The binder, a nanobody, covered a patch of strands and adjoining loops on an FHA domain-containing protein from Verrucomicrobiota, where hydrophobic side chains lay among polar and charged ones. All structures and binding outcomes here came from computation, not experiment.

Target sequence: MKLEERTARLVLICDRDDLVAHKLRNVTTIGRASLNHIVIDDPRVSAQHAIIARSADSYRLQDLHSTNGTRVNGRPVKEVELKDGDKILFGSVAAVFAGSCRVG

Starting nanobody: QVQLVESGGGMVQPGGSLRLSCAASGFTSSNALLSWVRRAPGKGPEWVSSIIVPNDRKLYADSVKGRFTISRDNAKNTLYLQMNSLKPEDTALYYCAKQHMGYKDADDDWGQGTQVTVSS

Predicted starting complex, target first:
Amino acid sequence: MKLEERTARLVLICDRDDLVAHKLRNVTTIGRASLNHIVIDDPRVSAQHAIIARSADSYRLQDLHSTNGTRVNGRPVKEVELKDGDKILFGSVAAVFAGSCRVG
Amino acid sequence: QVQLVESGGGMVQPGGSLRLSCAASGFTSSNALLSWVRRAPGKGPEWVSSIIVPNDRKLYADSVKGRFTISRDNAKNTLYLQMNSLKPEDTALYYCAKQHMGYKDADDDWGQGTQVTVSS
């Protein structure tokens, strides 16, 4: 097994029964606008809501002054280091950060 | 398809300045995310700064805010990083990268990197 590179995923909870996993790149843009890498079609999500960016051995989330804010594990954030299993709200839309995925 | 070539690295004293350039063949003003990423010895990649094309929204890691400025010259197909007030912890190999926005299957393009060394 090769362990040369790890890539995290963001798992959106779009419906109670539907989970959508998105591979995180070096920088991933998140928002309602169709040009984001991860598009969340919900009126409570800003057009450019947040980014998640790789930082050495981890990923950091930065809220882009969104209208309804971003929460991580229930706390409002402007910028935070993400840990595996962190629960994120983009406005009212839920996601989970999965930080241990090996990609070939 | 796209080739990215970084330049402008070198050795400087703490507090000094450098300007990095990233020249691209095939660079367009189409929707893209242009980034600087650095890799210190023995460390994983660390995002430094990005600019979103075409609206030129500029984004910075907390560690460089107020010291580094990203910009681009569309006519020259060139991305820049002005680095001021350099610290020893800024020592790294600096890469430029291009990510397509709105295209799920497009691969990221990366340069080979330019070395920045900050030491007293």
């Amino acid at each position: 097994m090769k362990l040369e590179e790890r890539t995290a995923r963001l798992v959106l909870i779009c419906d109670r029964d539907d989970l959508v996993a998105h591979k995180l790149r070096n920088v991933t843009t998140i928002g309602r606008a169709s040009l984001n890498h991860i598009v969340i079609d919900d009126p409570r999500v800003s057009a450019q809501h947040a980014i998640i960016a790789r930082s050495a051995d981890s990923y950091r989330l930065q809220d882009l002054h969104s209208t309804n804010g971003t929460r991580v594990n229930g706390r409002p954030v402007k910028e935070v280091e993400l840990k595996d299993g962190d629960k994120i709200l983009f406005g009212s839309v839920a996601a989970v950060f999965a930080g241990s995925c090996r990609v070939g | 398809q796209v080739q990215l070539v970084e330049s402008g690295g070198g050795m400087v004293q703490p507090g000094g300045s450098l300007r990095l350039s990233c020249a691209a063949s095939g660079f367009t003003s189409s929707n893209a995310l242009l980034s600087w990423v650095r890799r210190a010895p023995g460390k994983g990649p660390e995002w430094v700064s990005s600019i979103i094309v075409p609206n030129d929204r500029k984004l910075y890691a907390d560690s460089v805010k107020g010291r580094f400025t990203i910009s681009r010259d569309n006519a020259k197909n060139t991305l820049y990083l002005q680095m001021n007030s350099l610290k020893p912890e800024d020592t790294a190999l600096y890469y430029c990268a291009k990510q397509h926005m709105g295209y799920k299957d497009a691969d990221d393009d990366w340069g080979q990197g330019t070395q920045v060394t900050v030491s007293s």

Numbering is sequential along each chain rather than by an antibody scheme, and residues belong to the binder unless marked as the target's. Each candidate was made from the baseline, the best design so far, and compared with it.

## Candidate 1: P54A/N55D

In CDR2, P54 had no stable target contact and N55 only grazed target Q48. Mutating both was predicted to diminish binding. A54 and D55 made much the same contacts, leaving the loss unexplained.

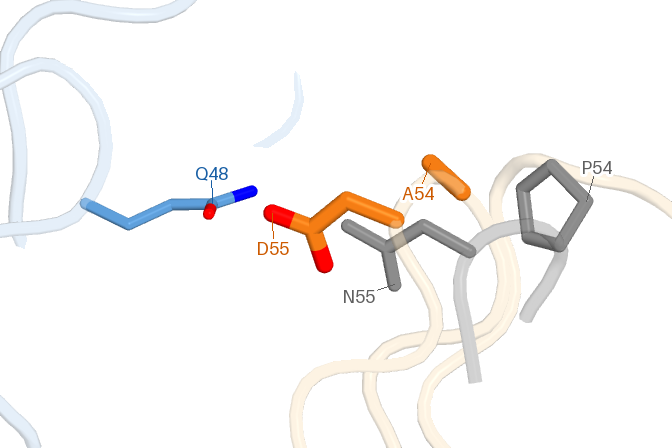
P54A/N55D near target Q48, with old side chains gray, new ones orange and target residues blue. Each close-up shows one of several predicted models, with close polar atoms joined by dashes; the text counts only contacts that most of the models share.

## Candidate 2: L33K

L33 in CDR1 rested against target V27 and H37. With lysine there, the modelled interface deteriorated sharply. No reliable pose emerged, probably because a charge was costly to bury against valine.

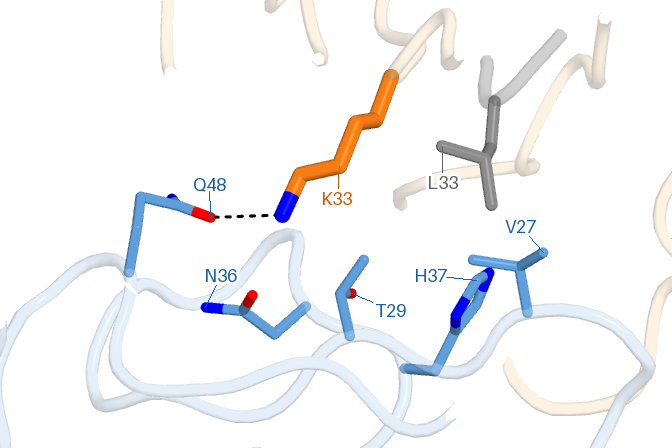
L33K with target V27, T29 and H37.

## Candidate 3: S50W

S50 in CDR2 lightly touched target V27. The tryptophan variant was a far poorer predicted binder. It could not be placed confidently, suggesting too little room for the large ring.

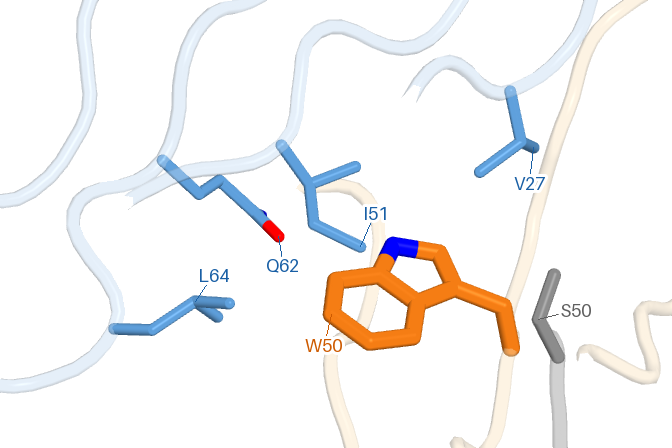
S50W with target V27, I51, Q62 and L64.

## Candidate 4: M101L

M101 in CDR3 lay against target L35. Leucine was predicted to boost binding and entered the baseline. It kept that contact and added target H37, so its branched shape may have fitted this loop better.

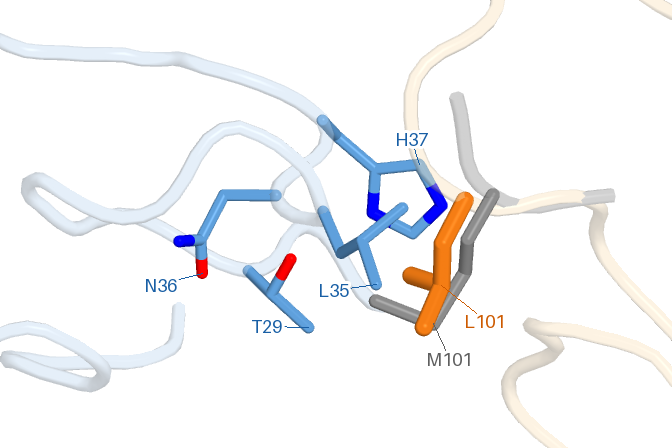
M101L beside target L35 and H37.

## Candidate 5: K58L/G102I

K58 in CDR2 had no lasting contact, while G102 in CDR3 skimmed target S34, L35 and N36. The modelled interface improved, and both mutations were carried forward. L58 found no partner, but I102 and P54 now packed against target L35, and K104 hydrogen-bonded to the backbone of target N36. Covering the target leucine plausibly helped, although neither mutation was tested alone.

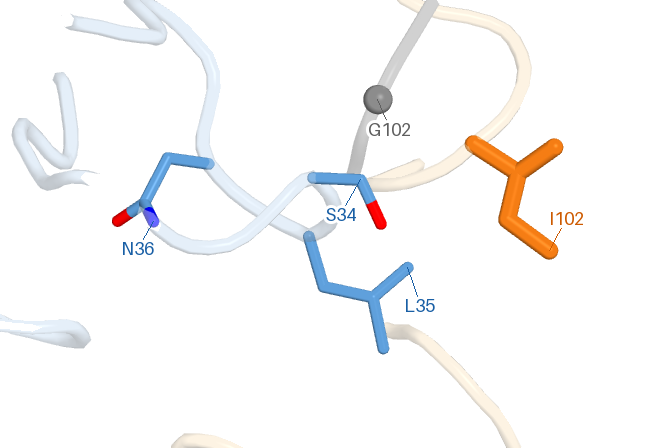
G102I beside target S34, L35 and N36.

## Candidate 6: S35R/S50G

S35 in CDR1 and S50 in CDR2 both brushed target V27. Replacing them was expected to hurt binding badly. There was no dependable pose; arginine may have crowded the site, or glycine loosened the binder's strand.

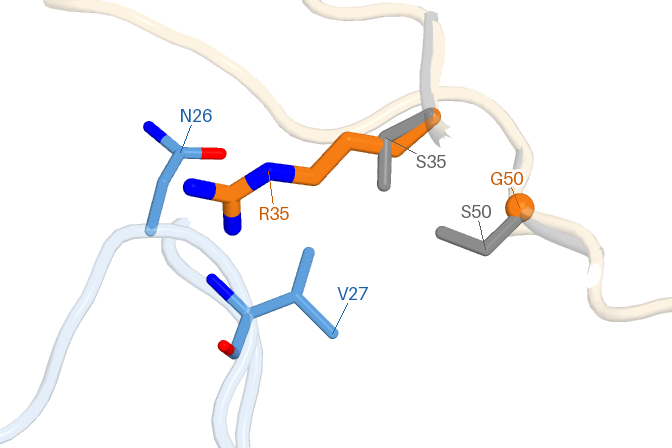
S35R/S50G laid onto the earlier pose, near target N26 and V27.

## Candidate 7: I52L/N55Q

In CDR2, I52 grazed target Q48, to which N55 was by now hydrogen-bonded. This candidate was a poorer predicted binder. L52 packed against target Q48, but Q55 lost the bond, and P54 lost its packing on target L35. The longer amide perhaps missed the required geometry.

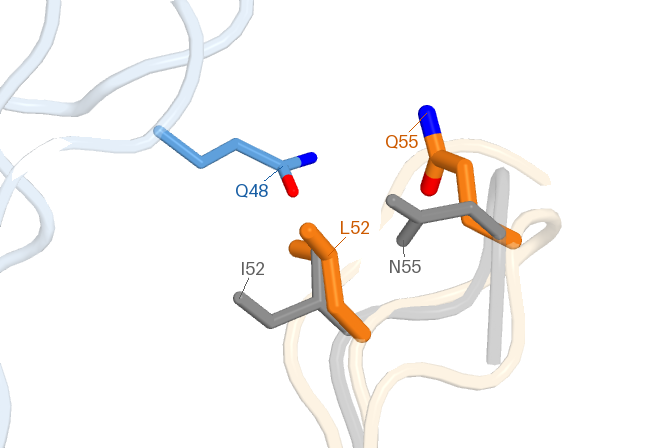
I52L/N55Q around target Q48.

## Candidate 8: L59Y

L59 in CDR2 sat against target I51. Tyrosine was predicted to diminish binding greatly. The pose became uncertain, possibly because the ring was too bulky for a site that accommodated leucine.

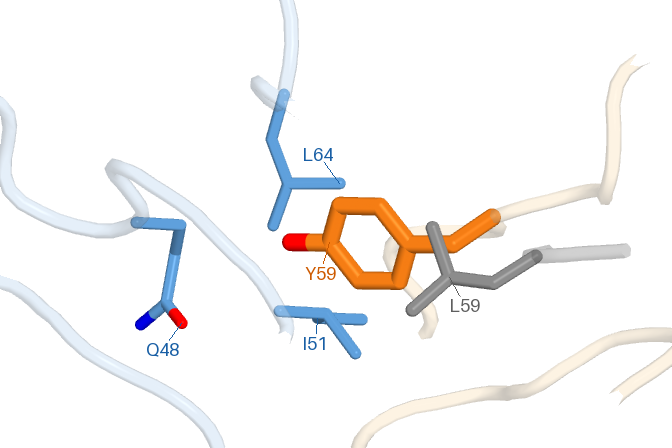
L59Y with target Q48, I51 and L64.

## Candidate 9: L33I/Q99L

L33 contacted target V27 and T29, while Q99 in CDR3 hydrogen-bonded to the backbone of target V27 and leaned on target H37. The modelled interface deteriorated severely. No trustworthy pose remained. Leucine could not supply glutamine's hydrogen bond, though the altered branching at 33 may also have mattered.

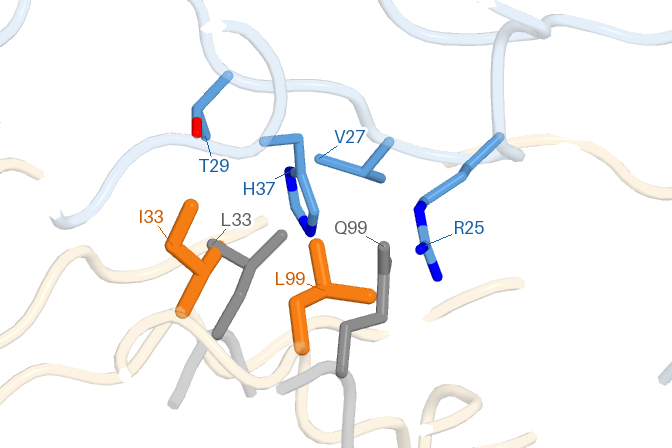
L33I/Q99L with target R25, V27, T29 and H37.

## Candidate 10: Q99I

Here Q99, with its bond to the target backbone, was replaced alone. The result was a much poorer predicted binder. I99 packed against target V27 without that bond, and K104 lost its bond to target N36. Position 99 apparently needed a polar group.

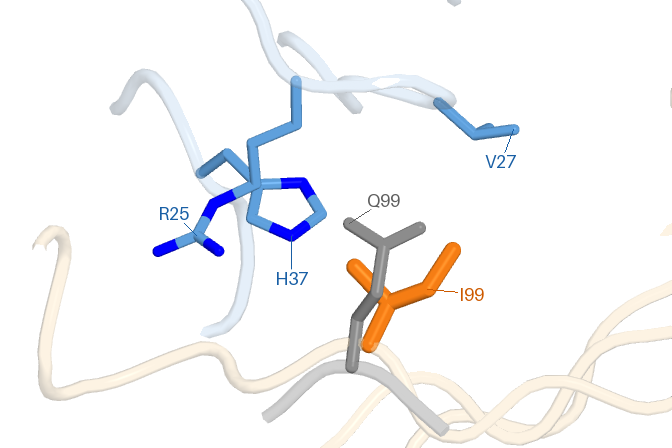
Q99I with target R25, V27 and H37.

## Candidate 11: N31D/R57Y

N31 in CDR1 rested on target L35. R57 in CDR2 lay along target L64, hydrogen-bonding to its backbone and to target Q48. Together the mutations were expected to hurt binding considerably. D31 kept its packing, but Y57 only grazed target L64, and N55 also lost its bond to target Q48. Dismantling this polar network was the likely cost.

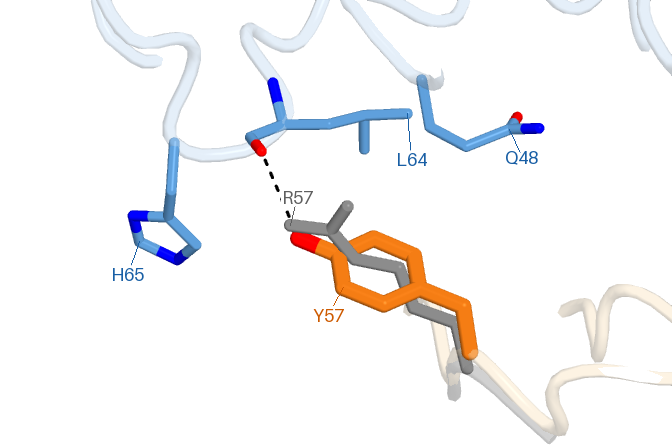
R57Y with target Q48, L64 and H65.

## Candidate 12: S50V

S50, in slight contact with target V27, became valine. The modelled interface deteriorated. V50 had no stable contact, and despite new contacts elsewhere, the bonds from W47 to target R54 and from R57 to target Q48 disappeared. Even modest extra bulk may have disturbed the fit.

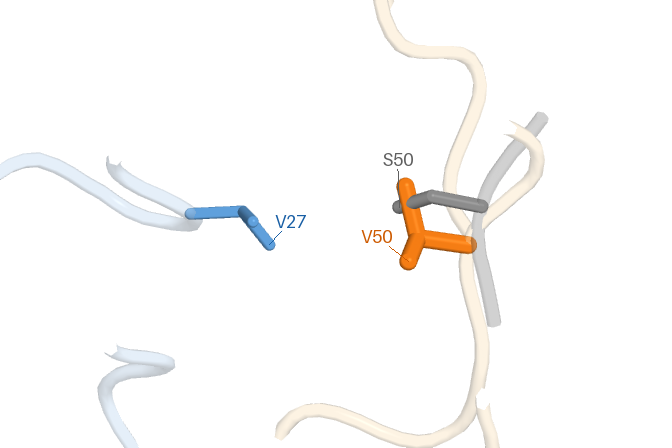
S50V near target V27.

## Candidate 13: N55D

N55 hydrogen-bonded to target Q48. Aspartate was predicted to diminish binding. The bond survived, although P54 no longer packed against target L35. The site seemed to prefer the neutral amide, for reasons the contacts left unclear.

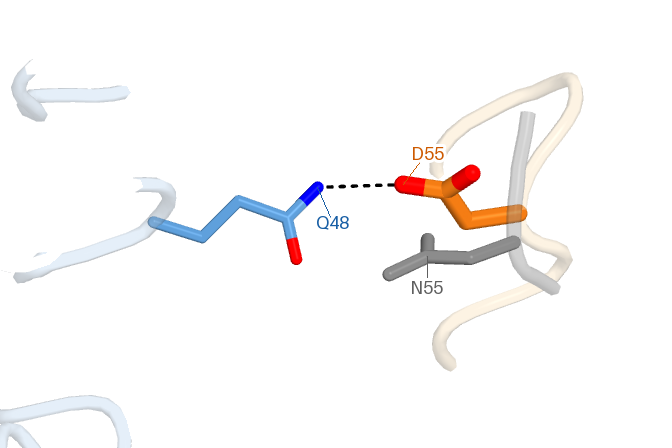
N55D beside target Q48.

## Candidate 14: P54A/Q99D

P54 lay against target L35, and Q99 engaged target H37 and the backbone of target V27. The double mutant was a better predicted binder and became the baseline. D99 gave up the backbone bond but packed against target R25 and H37, forming a salt bridge with the first and a hydrogen bond with the second. A54 only brushed target L35. Charge pairing probably outweighed the lost contacts, though the two effects were not separated.

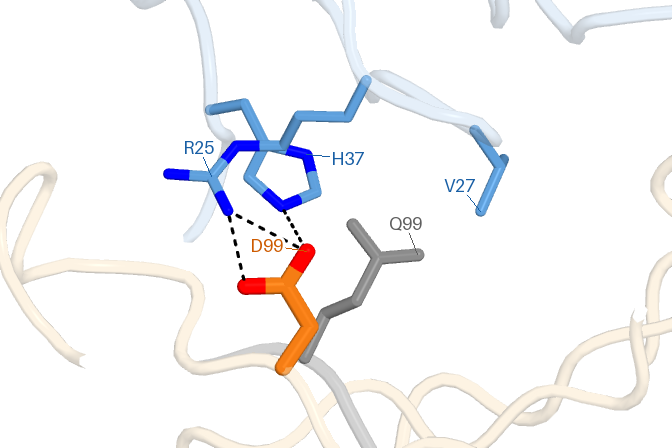
Q99D with target R25, V27 and H37.

## Candidate 15: A54S/R57Y

A54 skimmed target L35, while R57 bonded to target Q48 and the backbone of target L64. This pair was expected to hurt binding. S54 stayed peripheral, and Y57 packed against target L64 but made neither bond, again suggesting that a ring could not replace arginine's polar contacts.

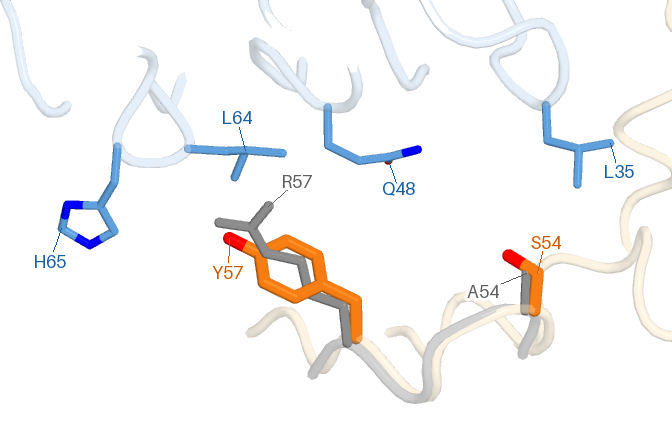
A54S/R57Y with target L35, Q48 and L64.

## Candidate 16: L59V/K104D

L59 spanned target I51 and L64, and the backbone of K104 in CDR3 now bonded to target R25. The modelled interface deteriorated markedly. In a shifted pose, V59 reached only target I51, D104 made just glancing contacts, and D99 lost its salt bridge and hydrogen bond. Valine may have been too short, or another acid unwelcome near D99 and D108.

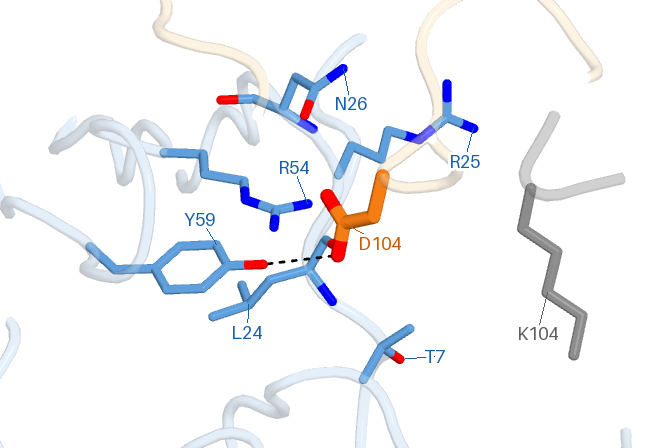
K104D near target L24, R25 and N26, with the old binder laid onto the new pose.

## Candidate 17: L101Q/K104Q

L101 covered target L35 and H37, while K104 held target R25 through its backbone. Two glutamines made a poorer predicted binder. Q104 kept the backbone bond, but Q101 retained only target L35, against which I102 no longer packed. Weaker hydrophobic cover of this loop was a plausible cause.

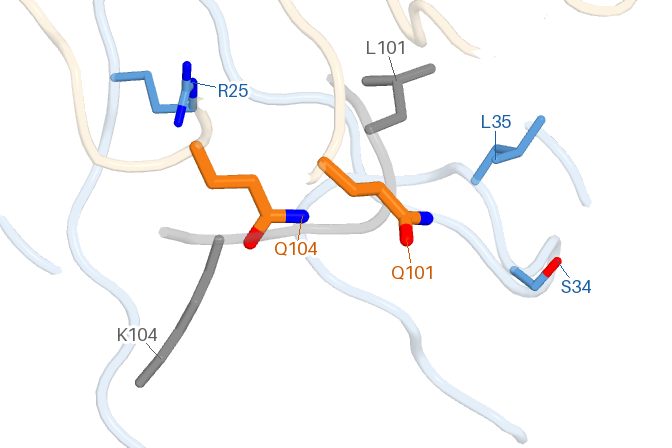
L101Q/K104Q near target R25, S34 and L35, with the old binder laid onto the new pose.

## Candidate 18: A106G

A106 in CDR3 had no persistent target contact in the baseline. Glycine left predicted binding about the same and was not kept. It likewise found no partner, consistent with a position outside the interface.

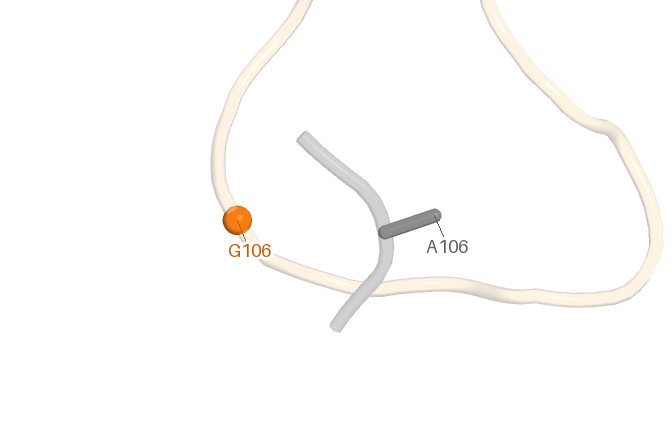
A106G with the old binder laid onto the new pose and no target residue close enough to draw.

## The final design and the target's preferences

Candidate 14 was the best overall, carrying P54A/K58L/Q99D/M101L/G102I. It was a far better predicted binder than the start, with a confidently modelled interface.

Final nanobody: QVQLVESGGGMVQPGGSLRLSCAASGFTSSNALLSWVRRAPGKGPEWVSSIIVANDRLLYADSVKGRFTISRDNAKNTLYLQMNSLKPEDTALYYCAKDHLIYKDADDDWGQGTQVTVSS

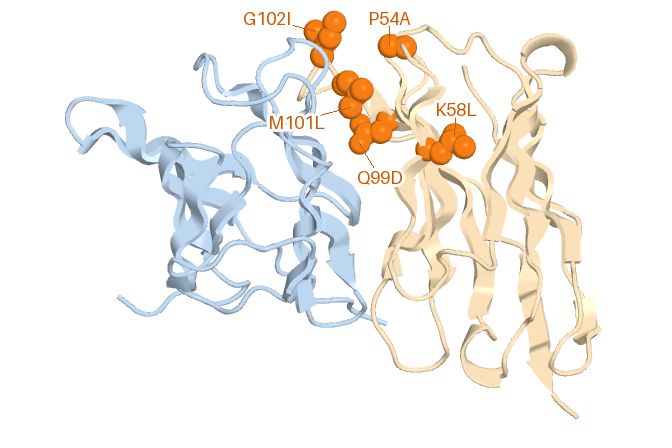
The final complex, with the target pale blue, the binder pale orange and side chains that differ from the start as orange spheres.

The predictions favored aliphatic side chains at 101 and 102 over target L35, and aspartate at 99 joining D108 at target R25. In CDR2 they favored asparagine at 55 and arginine at 57 for hydrogen bonds to target Q48, with leucine at 59 across target I51 and L64. The unmutated framework also carried the interface: W47 covered target V27, I51 and A53, while P45 and W47 paired with the target backbone.

The predictions disfavored lysine at 33, side chains bulkier than serine at 50, aspartate at 55, tyrosine at 59 and hydrophobic residues at 99. Tyrosine at 57 also looked best avoided, though it was only tried alongside other mutations.